# Substitutions in a minibinder against a Bacillaceae anti-sigma factor antagonist

The target was an anti-sigma factor antagonist from Bacillaceae.

Target sequence: MSLTIDMLKEGSQMTLYVKGVLDISTTKILDQTLEEIGNIDQLVVDLEGLEFIDSTGVGSIINAIRLSEKQKCKLKLQGMNPMIHDIFDTLGVYYILETVQKEIV

Starting minibinder: SEEEEEEDEAEFARLFDELEQENEAVADEFVSYMAAGDIDGLLDIASRARPRNILKLIRLLGIYLKRGGPRFFARFLRRFRRRR

Predicted structure:
């Protein structure tokens, strides 16, 4: 199992289509991609193709939130299937994201 | 929502006790950031935590932010004695 990230830049918006497995063996791929984006106003992380996520993978999503706050870039998470949505909701990931993003406005 | 608040606080206390027992140094660092309201520091700890602590730290952070941040933490300290 591996992770593939397809990037789509539309003006000052970058969309990352994350496909496959996000776990301890693959989180480096996402973290490195996040460091390479450059100056953009909005980052969209699309998880529709995400098949599996473990604790380390969730940590990498938190890292995306942290980097968006530091870079003053708006971050959107989308495409979560019901399992991933439940994980994020239970942990409070959406509250974390909302709080950080209010400071970027 | 009063019932939800009580459930969140109980969960926070339980998770924090577990974190403290597992890794006092990480718990102390997390305390420092929570007391200061340092969201960047909290995000940094949660994002780089060891696999066994990641979800716990994320959930603790989620409750902390949901319940009022530093004000919530001040209430937590008054209700639950620190061991140090």
């Amino acid at each position: 199992m591996s992770l593939t990230i397809d990037m789509l830049k539309e003006g000052s918006q970058m969309t990352l289509y994350v496909k496959g497995v996000l776990d301890i063996s693959t989180t480096k791929i996402l973290d490195q991609t996040l460091e390479e984006i450059g100056n953009i106003d909005q980052l969209v992380v699309d998880l529709e193709g995400l098949e599996f996520i473990d604790s380390t993978g969730v940590g990498s999503i938190i890292n995306a939130i942290r980097l968006s706050e530091k870079q003053k870039c708006k971050l959107k998470l989308q495409g979560m299937n019901p399992m991933i949505h439940d994980i994020f909701d239970t942990l409070g990931v959406y509250y974390i994201l909302e709080t950080v993003q209010k400071e970027i406005v | 929502s009063e019932e939800e608040e009580e459930e969140d606080e109980a969960e926070f206390a339980r998770l924090f006790d577990e974190l403290e027992q597992e890794n006092e140094a990480v718990a102390d660092e997390f305390v420092s950031y929570m007391a200061a309201g340092d969201i960047d520091g909290l995000l940094d700890i949660a994002s780089r935590a060891r696999p066994r602590n990641i979800l716990k730290l994320i959930r603790l952070l989620g409750i902390y932010l949901k319940r009022g941040g530093p004000r919530f933490f001040a209430r937590f300290l008054r209700r639950f004695r620190r061991r140090r």

All structures and binding effects here were computed and would need experiments to confirm them.

## K66W

In the starting design, the first reference, binder K66 in helix 4 lay against target Y95. With K66W, predicted affinity fell sharply. No reliable pose emerged, perhaps because a rigid indole could not fit where the flexible lysine had rested.

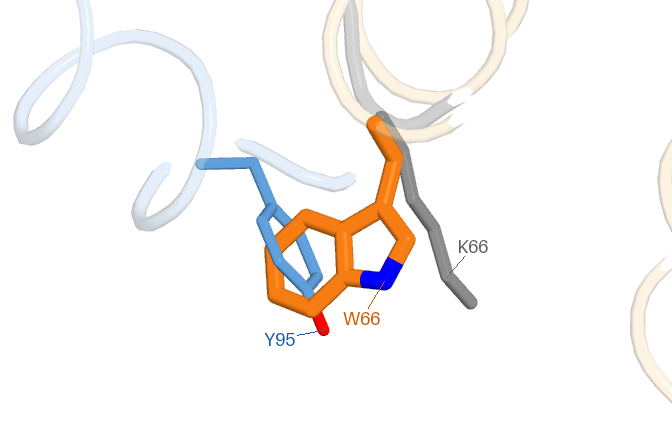
K66W overlaid on the reference pose near target Y95, with the old side chain gray, the new one orange and target residues blue. Throughout, dashed lines are the polar contacts of just the one model drawn; some don't hold up in repeat predictions, and the text doesn't count them.

## I58L

Binder I58, in helix 4, touched target V58, I62 and L91. The I58L variant was predicted to bind less favorably than the reference. Leucine kept only I62, and binder L55 and R59 lost target V58 and L91 respectively, although binder D40 gained a salt bridge to target R66. With size unchanged, the shifted branch point probably spoiled the fit.

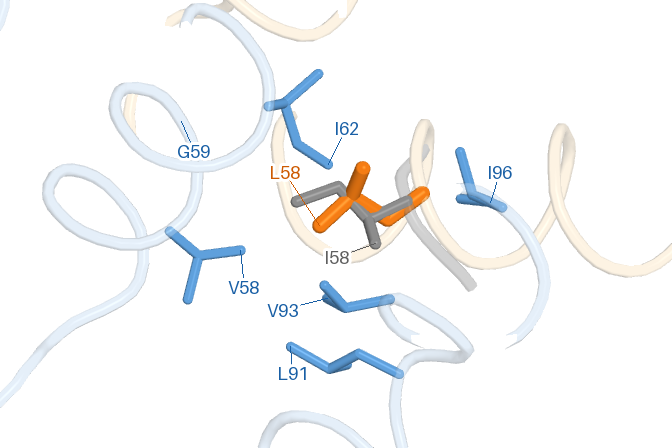
I58L among target V58, G59, I62, L91, V93 and I96.

## I58F

I58F put an aromatic ring in place of the same isoleucine, against target V58, I62 and L91. The target was predicted to be bound far worse than by the reference. The complex had no dependable pose, suggesting that this hydrophobic patch lacked room for a ring.

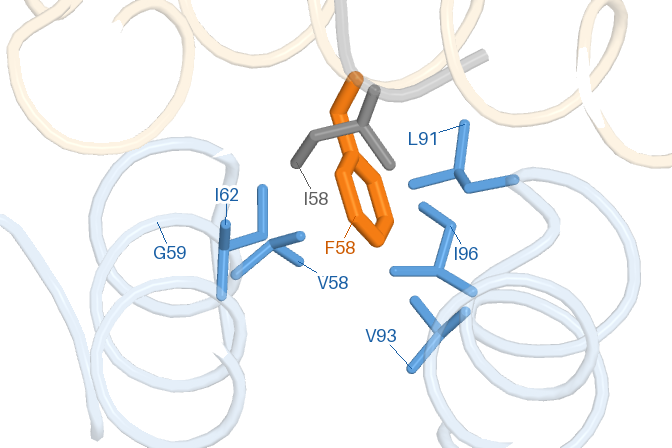
I58F with target V58, G59, I62, L91, V93 and I96.

## D40H/R59E/L61V

Binder D40, in helix 3, sat near the like charge of target E69. In helix 4, R59 hydrogen-bonded to the target T90 backbone and touched L91, while L61 met target I96. Following D40H/R59E/L61V, the modelled complex showed severely impaired binding and no trustworthy pose. Glutamate cannot donate arginine's hydrogen bond and valine has less reach than leucine, but the individual effects could not be separated.

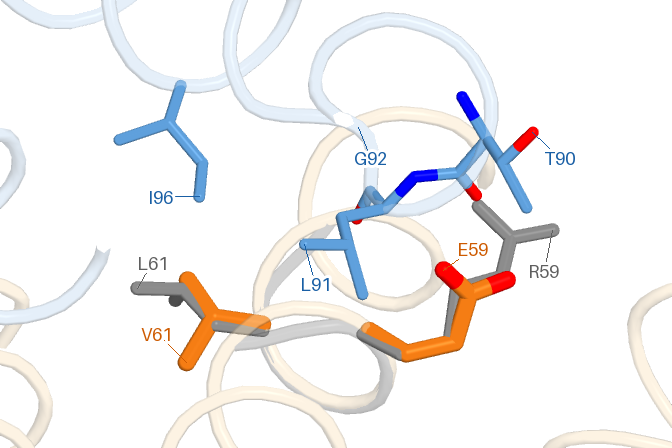
R59E and L61V overlaid on the reference pose near target T90, L91, G92 and I96.

## D44P

Binder D44, in helix 3, rested against target R66. D44P was expected to weaken binding greatly. The pose became uncertain, plausibly because proline both removed a negative charge beside the arginine and broke the helix's backbone hydrogen bonding.

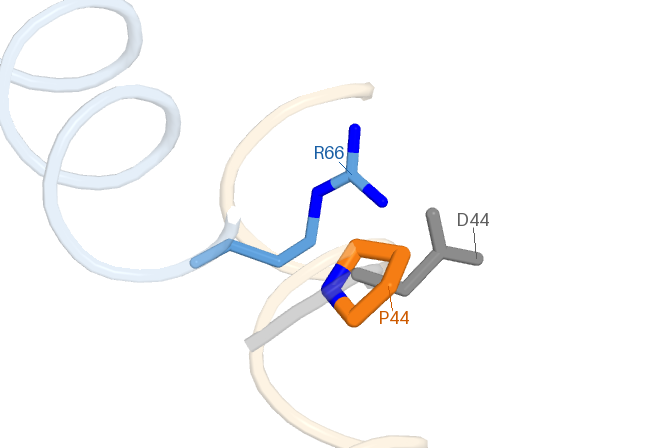
D44P overlaid on the reference pose beside target R66.

## L65I

Binder L65, in helix 4, contacted target I96 and T99. For L65I, the computed binding call was essentially unchanged, and the reference stayed. Isoleucine kept both contacts, so branching seemed to matter less here than at binder position 58.

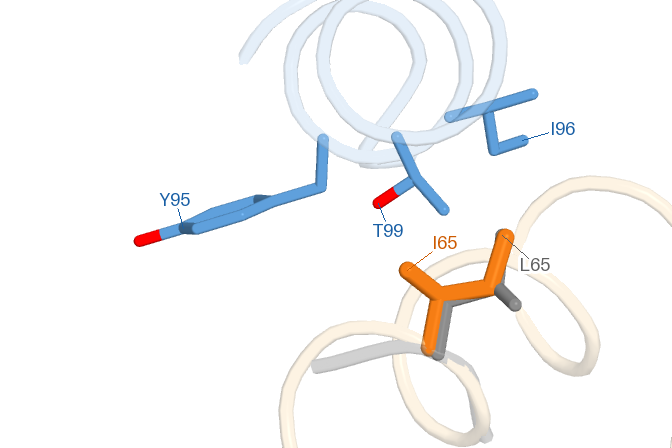
L65I beside target Y95, I96 and T99.

## R59M

R59M alone replaced the binder arginine that hydrogen-bonded to the target T90 backbone and leaned on L91. Predicted affinity was badly compromised, and no convincing pose was found. Methionine retains a long nonpolar chain, so the loss probably reflected the missing charged, hydrogen-bonding tip.

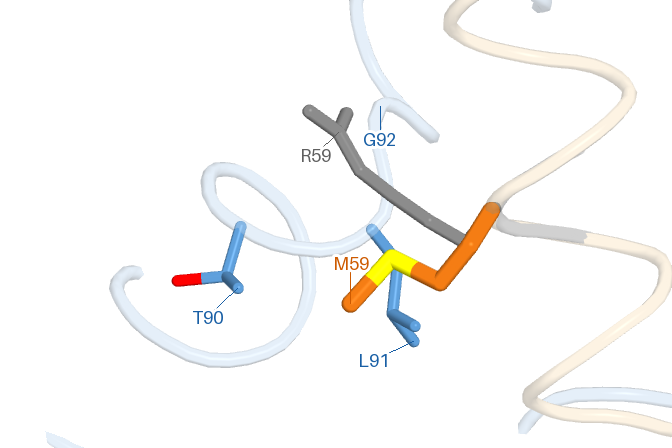
R59M overlaid on the reference pose near target T90, L91 and G92.

## L43K

Binder L43, in helix 3, packed against target R66. The L43K variant was computed to bind much less favorably than the reference. Its placement was unresolved, but a positive charge beside the arginine, in a partly hydrophobic setting, was a likely cause.

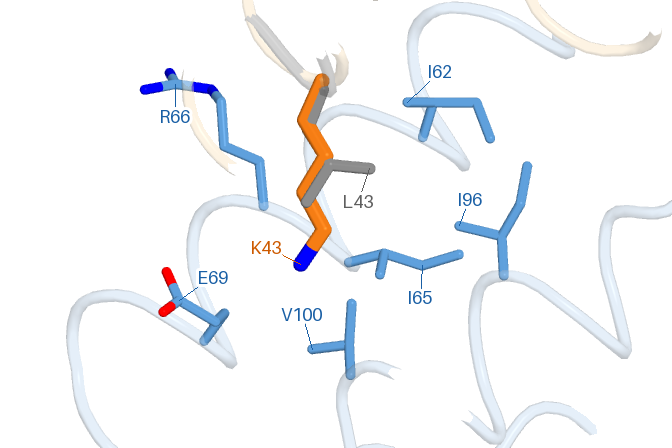
L43K overlaid on the reference pose near target I62, I65, R66, E69, I96 and V100.

## D40S

D40S replaced the binder aspartate that faced the negatively charged target E69. The target was predicted to be bound far better than by the reference. Serine hydrogen-bonded to E69, apparently turning a repulsion into an attraction. This candidate became the reference, and S40 was carried forward.

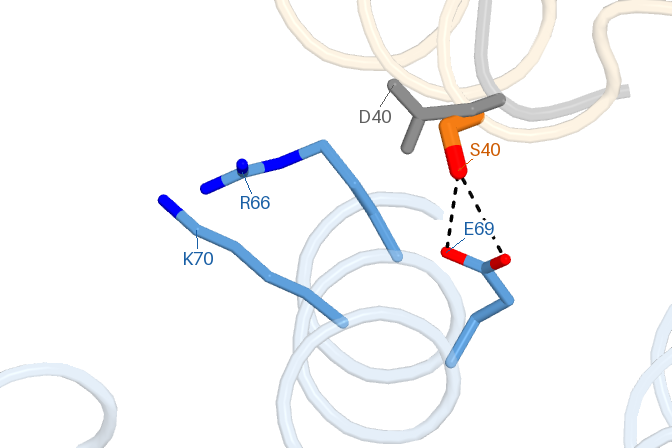
D40S beside target R66, E69 and K70.

## P51S/L55M/L61Y

In binder helix 4, P51 made a backbone hydrogen bond to target S55, L55 touched target S55, V58 and L91, and L61 touched target I96. With P51S/L55M/L61Y, the complex showed greatly impaired computed binding.

M55 and Y61 kept their predecessors' partners, but S51 held no stable contact. Binder I54 traded target T56 for G59, and binder L43 reached target V100. Losing proline may have loosened this end of the helix, though the two other substitutions could also have been responsible.

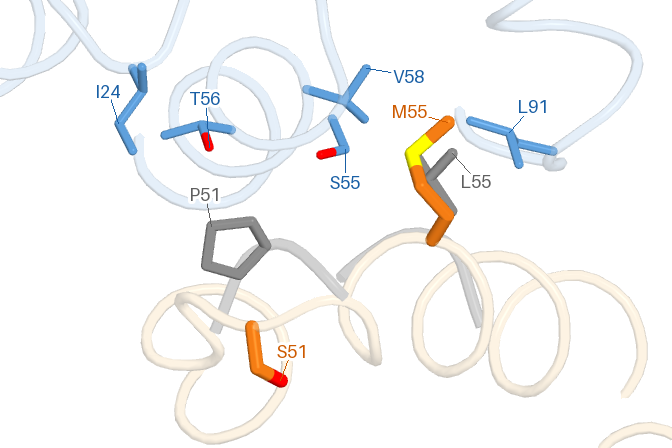
L55M and P51S near target I24, S55, T56, V58 and L91.

## L43M/R59N/L61M

In the reference, binder L43 touched target I65, R66 and E69, R59 touched only target L91, and L61 touched target I96. L43M/R59N/L61M was expected to weaken binding severely, and it yielded no credible pose. Removing R59 had already been costly alone and might have sufficed here, leaving the effect of the methionines unknown.

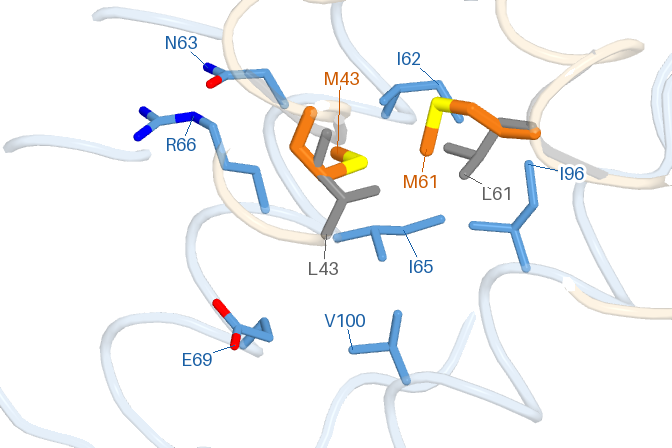
L43M and L61M overlaid on the reference pose near target I62, N63, I65, R66, E69, I96 and V100.

## E20A

Binder E20, in helix 1, had no lasting contact with the target. The predicted binding call for E20A was about level with the reference. Alanine made no stable contact either, as suited a site away from the interface, and was not kept.

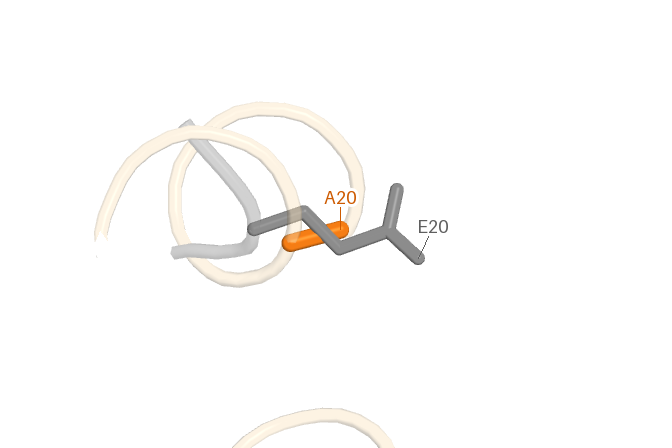
E20A, with no target residue close enough to draw.

## L65A

Binder L65 now lay against target Y95, I96 and T99. With L65A, predicted affinity improved. Alanine kept Y95 and I96 but gave up T99. Binder I58 gained target L91, while binder S47 lost target I62 and binder L55 lost target V58.

These mixed changes did not clearly explain the gain, although a smaller, helix-favoring residue may have let helix 4 settle more comfortably. The candidate, carrying D40S/L65A, became the reference.

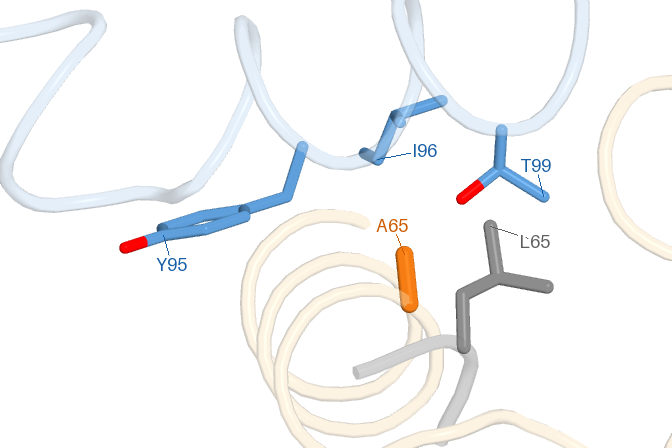
L65A beside target Y95, I96 and T99.

## R84Q

Binder R84, the C-terminal loop residue, made no persistent target contact. The R84Q variant was predicted to bind about as favorably as the reference, which was retained. Glutamine also stayed clear of the target, suggesting that this terminal charge mattered little.

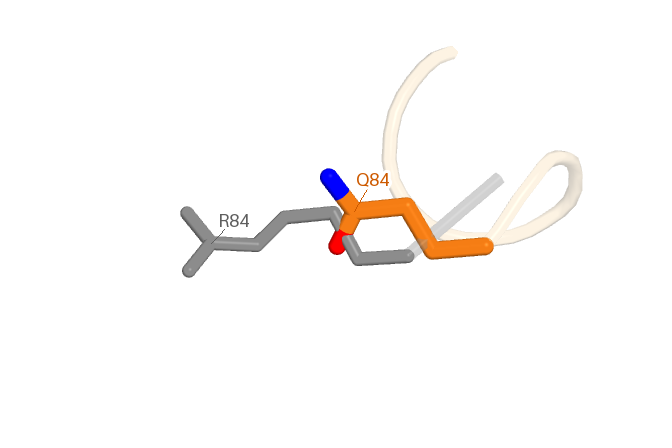
R84Q, with no target residue near enough to show.

## A25P/V31A/I58V

Binder A25 and V31, in helix 2, had no regular target partners, whereas I58 touched target V58, I62 and L91. Following A25P/V31A/I58V, the target was predicted to be bound better than by the reference.

Valine kept all three contacts, and P25 and A31 stayed off the interface. Binder S47 regained target I62, P51 recovered its backbone hydrogen bond to target S55, and I54 reached target G59. Valine keeps isoleucine's beta branch with less bulk and may have allowed closer seating, but it was never tested alone, and helix 2 could have contributed indirectly. All three substitutions entered the reference.

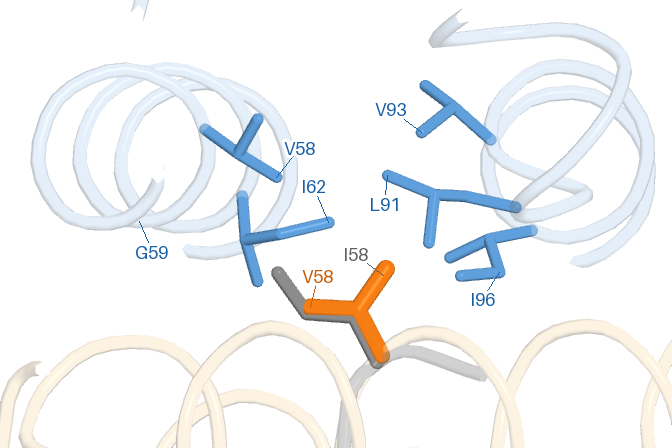
I58V among target V58, G59, I62, L91, V93 and I96.

## L43E/R59E/A65G

Binder L43 contacted target I65, R66 and E69. R59 again hydrogen-bonded to the target T90 backbone and touched L91, and A65 met target Y95 and I96. After L43E/R59E/A65G, modelled binding was heavily impaired.

The binder adopted a different pose: E43 lay against target I87, T90 and L91, E59 formed a salt bridge with target R66, and G65 only grazed target T56, G59 and S60. Two new negative charges and a helix-weakening glycine probably disfavored the original arrangement, in unknown proportions.

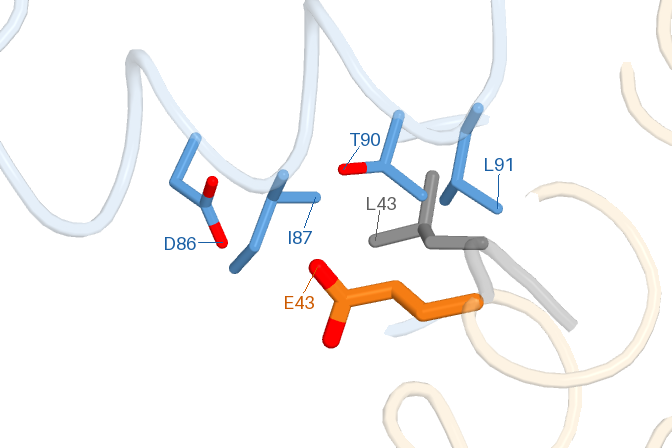
L43E near target D86, I87, T90 and L91, with the old binder overlaid on the new pose.

## S47E/R48A/V58F

In binder helix 3, S47 touched target I62 and N63, and R48 sat near the like charge of target R66. Binder V58 contacted target V58, I62 and L91. S47E/R48A/V58F was expected to weaken binding greatly.

E47 moved to target N63 and R66, A48 had no stable partner, and F58 exchanged target L91 for G59. Binder L43 lost target I65 and E69, and P51 lost its hydrogen bond. Binder D44 and R50 gained salt bridges to target K70 and D31 respectively, and binder I39 reached target T99, without making up the deficit. The ring may have displaced the helices, consistent with I58F, though it was not isolated here.

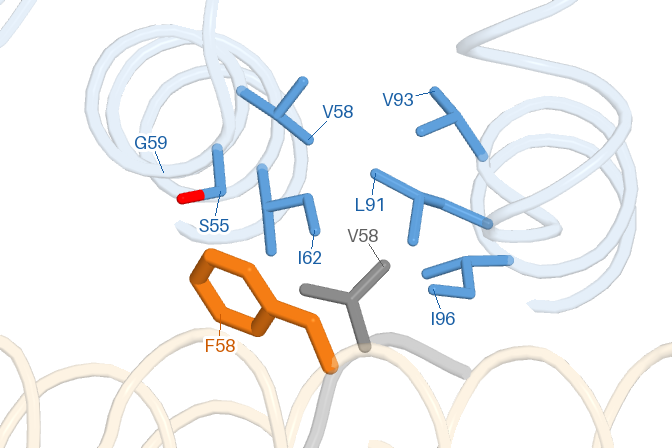
V58F among target S55, V58, G59, I62, L91, V93 and I96.

## The resulting design

The best design carried A25P/V31A/D40S/I58V/L65A. It was predicted to bind far better than the starting design, with a confidently modelled interface.

Final sequence: SEEEEEEDEAEFARLFDELEQENEPVADEFASYMAAGDISGLLDIASRARPRNILKLVRLLGIYAKRGGPRFFARFLRRFRRRR

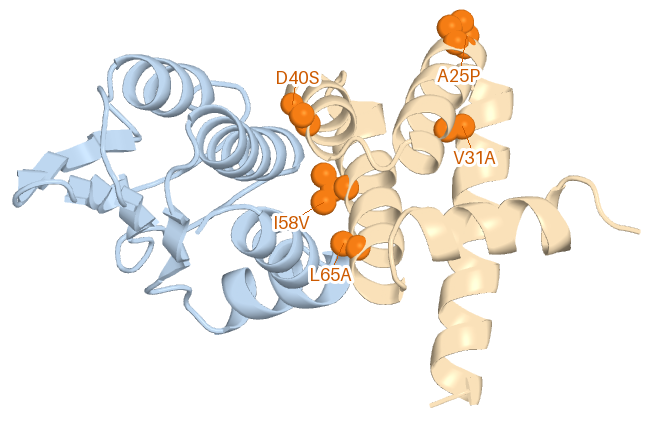
The whole final complex, with the target pale blue, the binder pale orange and side chains that differ from the start as orange spheres.

## What the target wants from a binder

The predictions favored compact nonpolar side chains along binder helix 4. I54 and L55 covered target S55, T56, V58, G59 and L91, and L61 met target I96. Position 58 suited a beta-branched residue, valine or isoleucine, over leucine or phenylalanine, while position 65 did best with alanine. Arginine at 59, reaching the target T90 backbone, and lysine at 66, against target Y95, were worth keeping. P51, hydrogen-bonded to target S55, also looked useful, though it was only replaced in combination.

On helix 3, the predictions favored a small neutral hydrogen-bond donor at 40 facing target E69, leucine at 43 against target I65, R66 and E69, and aspartate at 44 for a salt bridge to R66. S47 touched target I62 and N63. Binder R48 remained close to target R66, and whether removing that like charge alone would help was untested.

The predictions argued against a negative charge at binder position 40, a charge at 43, proline at 44, large rings at 58 or 66, and giving up R59. Substitutions at positions 20 and 84, away from the target, made little computed difference.